Mutating a nanobody against an FMN reductase-like protein

The target was an NADPH-dependent FMN reductase-like domain-containing protein from Verrucomicrobiota, and the binder was a 126-residue nanobody. All structures and binding outcomes here were predicted by computer, and none was measured in an assay.

Target sequence: MRLLTVCGSLRFRSSNAALLEAFRRVLPATVATEAFAGLGDLPHFNPDLDTEPLPAPVVLWRRAVERADALVISTPEYAHALPGSFKNALDWLVSGTEALSKPVAILHVARGTTWALDSLREVLKTMSARIVDAACVSLPLGSNQTDVETILARPELRMALLSSAESLAEALGQPLGKR

Starting nanobody: EVQLVESGGGLVQAGDSLRLSCTASGRTSSIRITAWFRQAPGKEREFVSVIFLSSGNTDYADSVRGRFSISADSAKNTVYLQMNSLKPEDTAVYYCAVIPELSVRNLMDTSVYDHWGQGTQVTVSS

Residues are numbered sequentially along each chain, not by an antibody scheme.

The starting design lay along a target helix running from about Pro155 to Glu170. From CDR2, Phe52 rested on the target's Leu162, Ser163 and Glu166, while Ser55 and Asn57 hydrogen-bonded to that glutamate. Asn57 also bound the backbone of the target's C-terminal tail. The binder's Arg32 and Asp59 formed salt bridges with the target's Glu170 and Arg158, respectively. CDR3 covered the helix and reached the target's Ala135 and Val137. Each variant was built on, and compared with, the best design so far, called the reference.

1. Introducing P100E/S103G into CDR3 increased predicted affinity, and this variant became the reference. Position 100 made no lasting target contact with either residue. At 103, the backbone hydrogen bond moved from the target's Ser163 to Ser167. Losing a proline and gaining a glycine may have let the loop settle differently, but neither mutation could be credited alone.

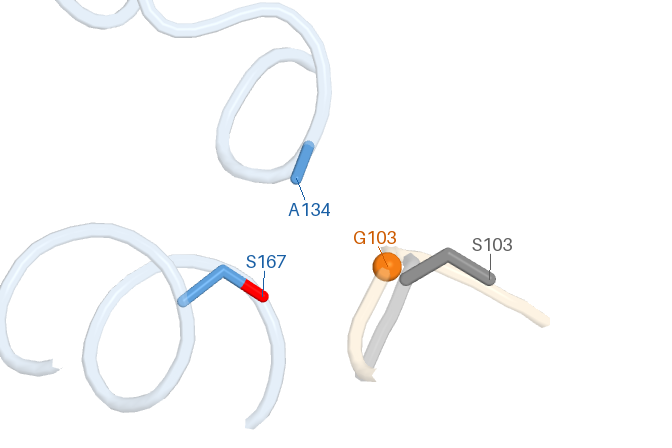
S103G near the target's Ala134 and Ser167, with the old side chain gray, the new one orange and target residues blue. Dashes in these pictures mark polar contacts in a single prediction; the text follows the consensus of the predictions, so the two can differ.

2. With F52L/L102S, the binder was predicted to bind far less readily. The binder's Phe52 had covered the middle of the target helix, and Leu102 had lain against the target's Glu166, Ser167 and Glu170. Shrinking both plausibly removed too much packing surface, although the variant could not be placed reliably enough to tell.

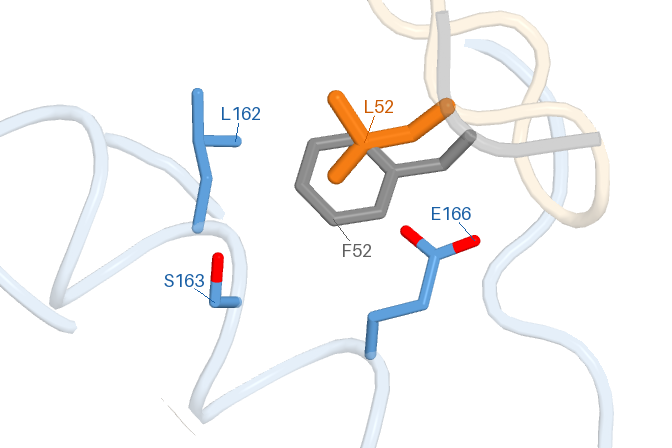
F52L with the target's Leu162, Ser163 and Glu166.

3. The binder was modified through F52L/T58S/M108L, and its modelled affinity fell sharply. Leu108 kept methionine's contacts with the target's Pro155, Glu156 and Met159, and position 58 lost only a marginal touch on the target's Arg179. Leu52, however, no longer reached the target's Ser163, and the binder's Asn57 lost its hydrogen bond to the target's Glu166. Suspicion fell on F52L, shared with the previous variant, without proof.

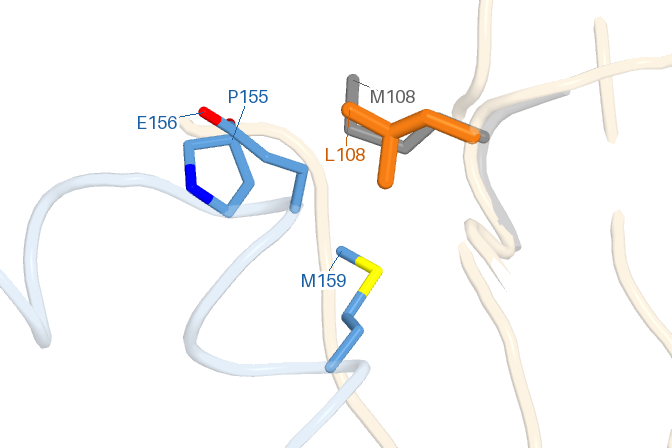
M108L beside the target's Pro155, Glu156 and Met159.

4. For G56W/L102Q, binding was expected to stay about level, and the reference was retained. Trp56 only brushed the target's Lys178, as glycine had, so its large ring added little contact. Gln102 exchanged leucine's packing for a hydrogen bond to the target's Glu170, perhaps offsetting the backbone bonds lost at the binder's Gly103 and Val104.

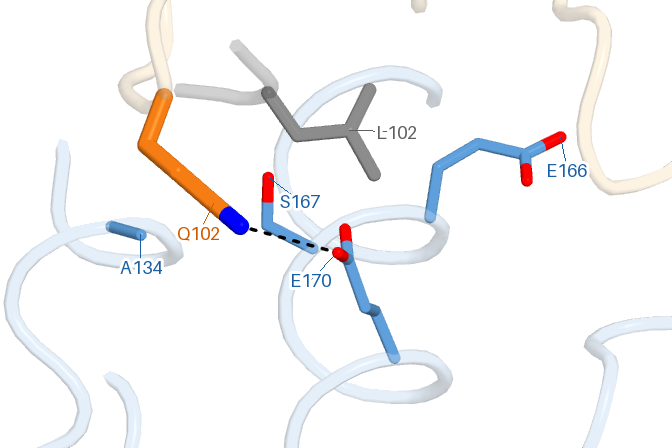
L102Q among the target's Ala134, Glu166, Ser167 and Glu170.

5. The predicted effect of N57L/D59N/L107I was a large drop in binding. No dependable pose emerged, so only the old contacts offered clues. Leucine could not reproduce Asn57's side-chain hydrogen bonds, and neutral Asn59 could not form a salt bridge with the target's Arg158. Ile107 also changed the shape presented to the target's Met159.

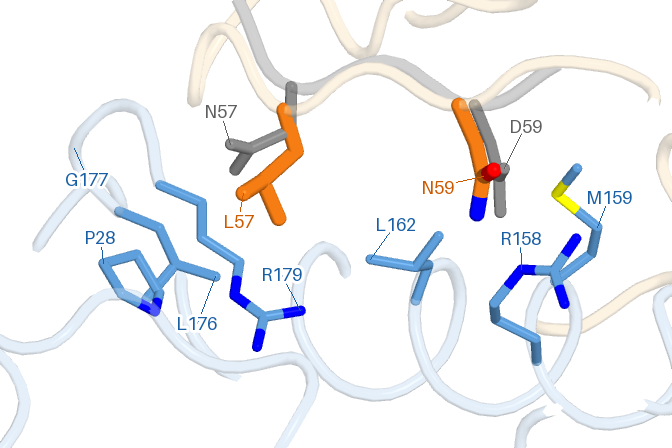
N57L and D59N with target residues including Arg158, Met159, Gly177 and Arg179.

6. Introducing R32G/F52P/N57L greatly decreased computed affinity. Gly32, in CDR1, gave up the salt bridge to the target's Glu170, and Pro52 lost contact with the target's Ser163. Leu57 left the target's tail and Glu166 for its hydrophobic Val26, Leu27, Pro28 and Leu162. New hydrogen bonds from the binder's Ser54 and Ser55 to that glutamate apparently did not compensate.

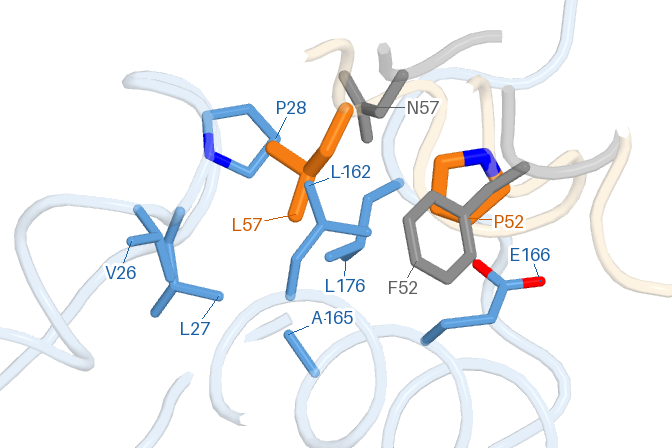
N57L and F52P near the target's Val26, Leu27, Pro28, Leu162 and Glu166.

7. Carrying N57M alone, the binder was predicted to bind much less readily. Methionine lay against the target's Pro28, Leu162 and Leu176, but the hydrogen bonds to its Glu166, Gly177 and Arg179 were gone. An asparagine amide can both donate and accept hydrogen bonds, and its link between helix and tail seemed worth more than hydrophobic contact.

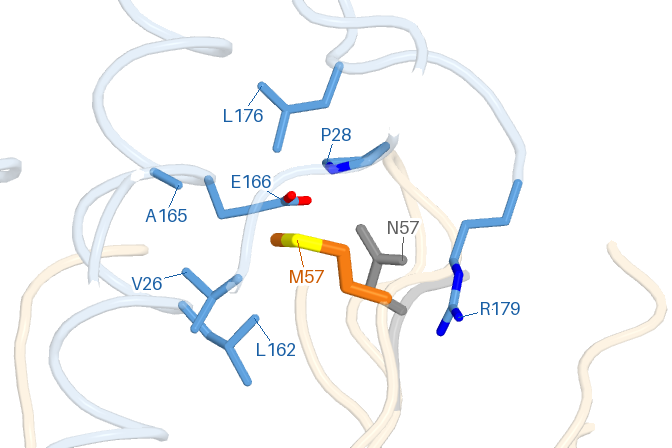
N57M with target residues including Pro28, Leu162, Glu166 and Leu176.

8. S55G was the next mutation, and modelled affinity fell steeply. Without its hydroxyl, this CDR2 position lost the hydrogen bond to the target's Glu166 and only grazed the surface. The result suggested that the carboxylate needed this small donor, though glycine may also have loosened the loop.

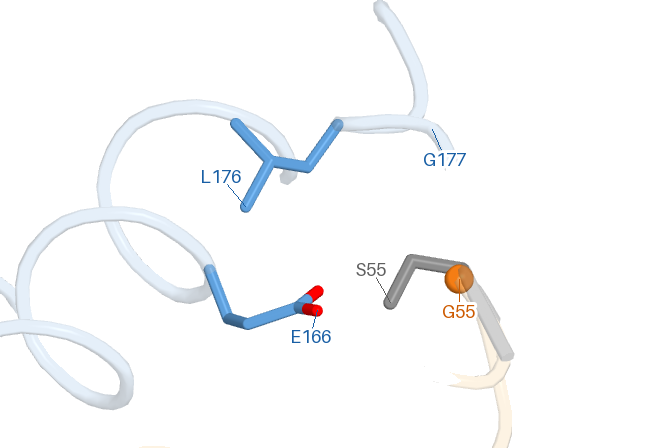
S55G beside the target's Glu166, Leu176 and Gly177.

9. For N57R/E100D/G103S, binding was expected to decrease greatly. Arg57 traded asparagine's network for a hydrogen bond to the backbone of the target's Val26, and brought positive charge close to the target's Arg179. Asp100 stayed off the interface, while Ser103 restored the original bond to the target's Ser163. Position 57 was the likeliest cause, as a long, charged side chain seemed a poor substitute for a short amide.

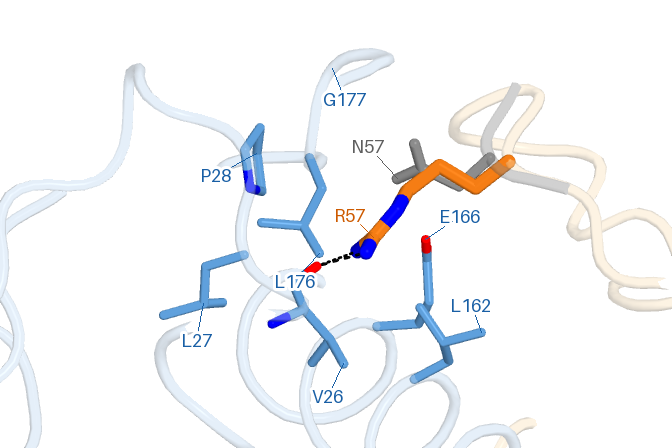
N57R with target residues including Val26, Leu162, Glu166 and Gly177.

10. The predicted effect of S54Y/T58S/E101R was improved binding, and the variant became the reference. Ser54 had made no stable contact, whereas Tyr54 lay on the target's Ala169, Glu170 and Pro175 and hydrogen-bonded to its Gln174 backbone. Ser58 touched the target only lightly, and Arg101 had no steady partner. CDR3 also shifted, with Arg105 replacing Val104 against the target's Val137. Tyrosine's reach to the end of the helix was a plausible explanation, although it was not tested alone.

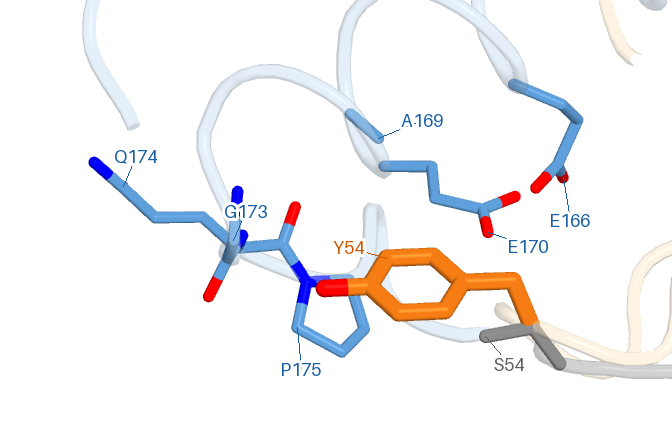
S54Y near the target's Ala169, Glu170, Gln174 and Pro175.

11. Introducing F52Q/L107Y sharply decreased predicted affinity. Gln52 replaced the aromatic face on the target helix with a flexible polar group, and Tyr107 added bulk where leucine had only skimmed the target's Met159 and Ser163. With no trustworthy pose, either or both could have been responsible.

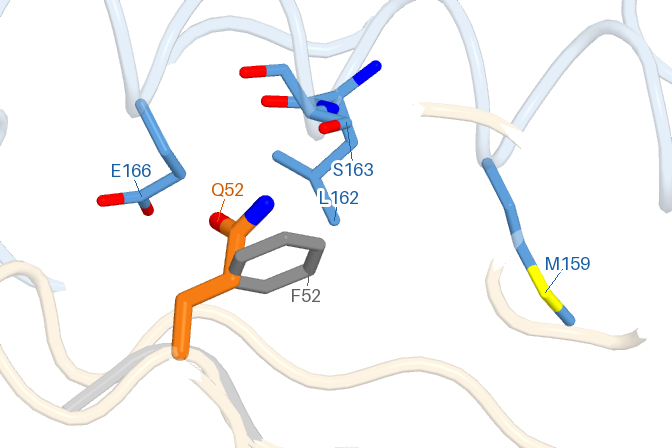
F52Q, overlaid on the earlier design's pose, with the target's Met159, Leu162, Ser163 and Glu166.

12. With R105K, the binder was predicted to bind more readily, making this the new reference. Arginine had rested on the target's Val137 and Ala160. Lysine kept those contacts, added the target's Ser163 and Ser164, and hydrogen-bonded to the backbone of its Ala134 and Cys136. The charge was unchanged, so the gain probably came from shape, with a compact amine fitting near the backbone carbonyls better than a broad guanidinium group.

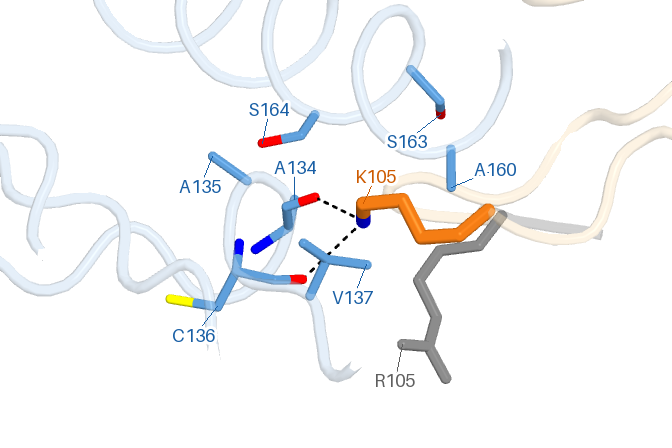
R105K among the target's Ala134, Cys136, Val137, Ala160, Ser163 and Ser164.

13. The binder was modified through S58G/L102E/M108F, and its modelled affinity held roughly steady, so the reference stayed. Gly58 kept a backbone hydrogen bond to the target's Arg179, which needs no side chain. Glu102 met the target's Ala134 as leucine had. Phe108 retained the target's Pro155 and Met159 but lost Glu156. These positions appeared tolerant, unless opposing effects cancelled.

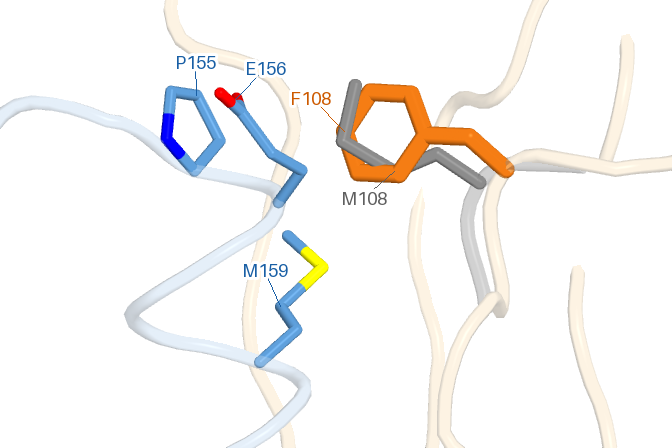
M108F beside the target's Pro155, Glu156 and Met159.

14. For G103I/V104N, binding was expected to fall far below the reference. Ile103 took over Val104's backbone bond to the target's Ser163, and Asn104 bonded to the backbone of the target's Asp133 and Cys136. Meanwhile, the binder's Lys105 lost its hydrogen bonds to the target's Ala134 and Cys136. The rearranged loop seemed to have gained polar contacts at the expense of better ones.

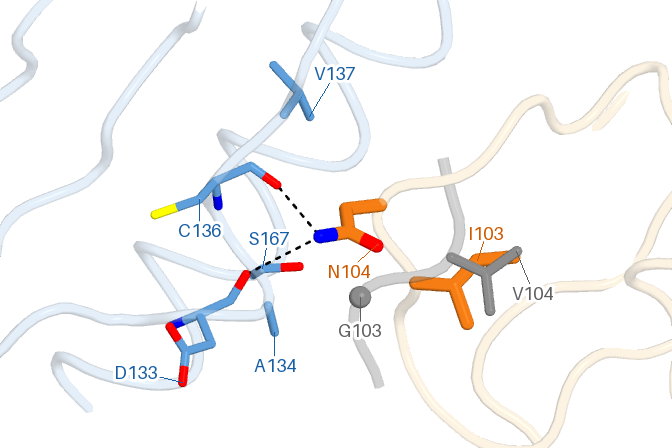
V104N and G103I near the target's Asp133, Ala134, Cys136, Val137 and Ser167.

15. The predicted effect of L107Y alone was a large loss of binding. Tyrosine made fuller contact with the target's Met159 than leucine had, but the binder's Asp59 lost its packing there. The binder's Ser58 and Lys105 also lost their bonds to the target's Arg179 and Cys136, respectively. The ring may have displaced its neighbors, and this mutation alone could have accounted for variant 11.

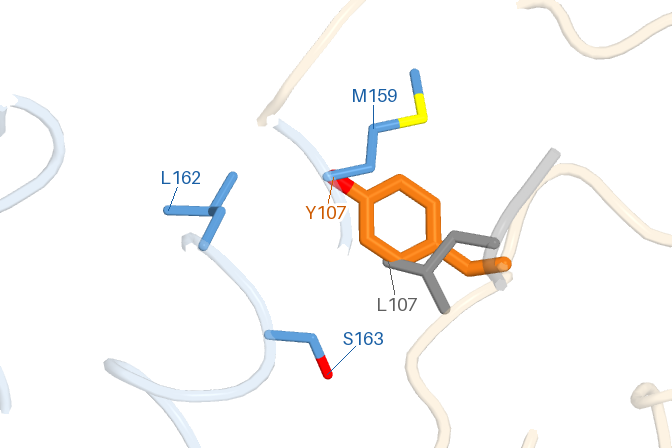
L107Y with the target's Met159, Leu162 and Ser163.

16. Introducing G103Q/K105A decreased predicted affinity. Gln103 rested on the target's Ala134, but Ala105 lacked lysine's reach and amine and only brushed the target's Ala160 and Ser163. The binder's Val104 regained contact with the target's Ala134 and Ala135, which may have softened the loss.

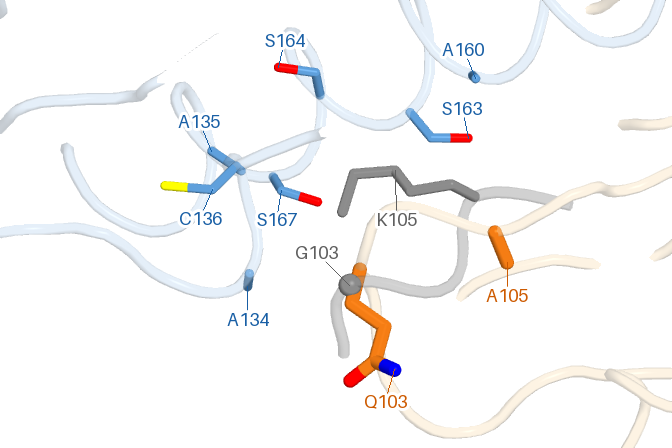
K105A and G103Q with target residues including Ala134, Cys136, Ala160 and Ser163.

The best design was variant 12, carrying S54Y/T58S/P100E/E101R/S103G/R105K. It was predicted to bind far better than the starting nanobody, with a confidently modelled interface.

Final nanobody: EVQLVESGGGLVQAGDSLRLSCTASGRTSSIRITAWFRQAPGKEREFVSVIFLYSGNSDYADSVRGRFSISADSAKNTVYLQMNSLKPEDTAVYYCAVIERLGVKNLMDTSVYDHWGQGTQVTVSS

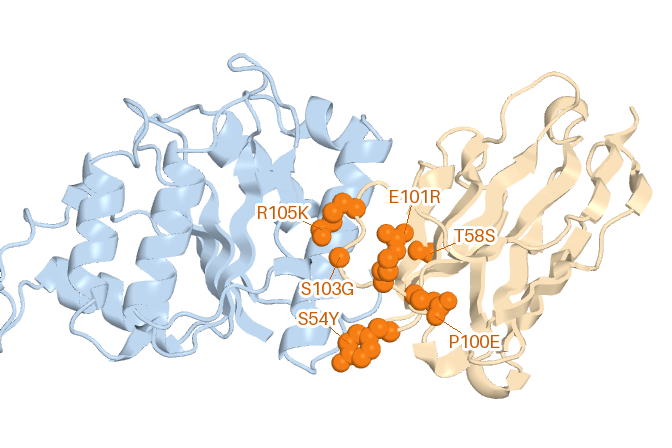
The whole final complex, with the target pale blue, the binder pale orange and side chains that differ from the start as orange spheres.

Against this target, the predictions favored small polar side chains, Ser55 and Asn57, at the target's Glu166, with the asparagine also holding the tail backbone. They favored lysine at 105, between the target helix and its Ala134 to Val137 segment. Less directly, they supported Phe52 on the helix, Tyr54 against the target's Pro175, and a flexible Gly103 beside Val104. The binder's Arg32 and Asp59 supplied complementary charges for the target's Glu170 and Arg158, though neither was tested alone. Positions 56, 58, 102 and 108 appeared more accommodating. The predictions argued against hydrophobic or long charged residues at 57, removing the hydroxyl at 55, replacing the ring at 52, truncating 105, and putting tyrosine in place of Leu107.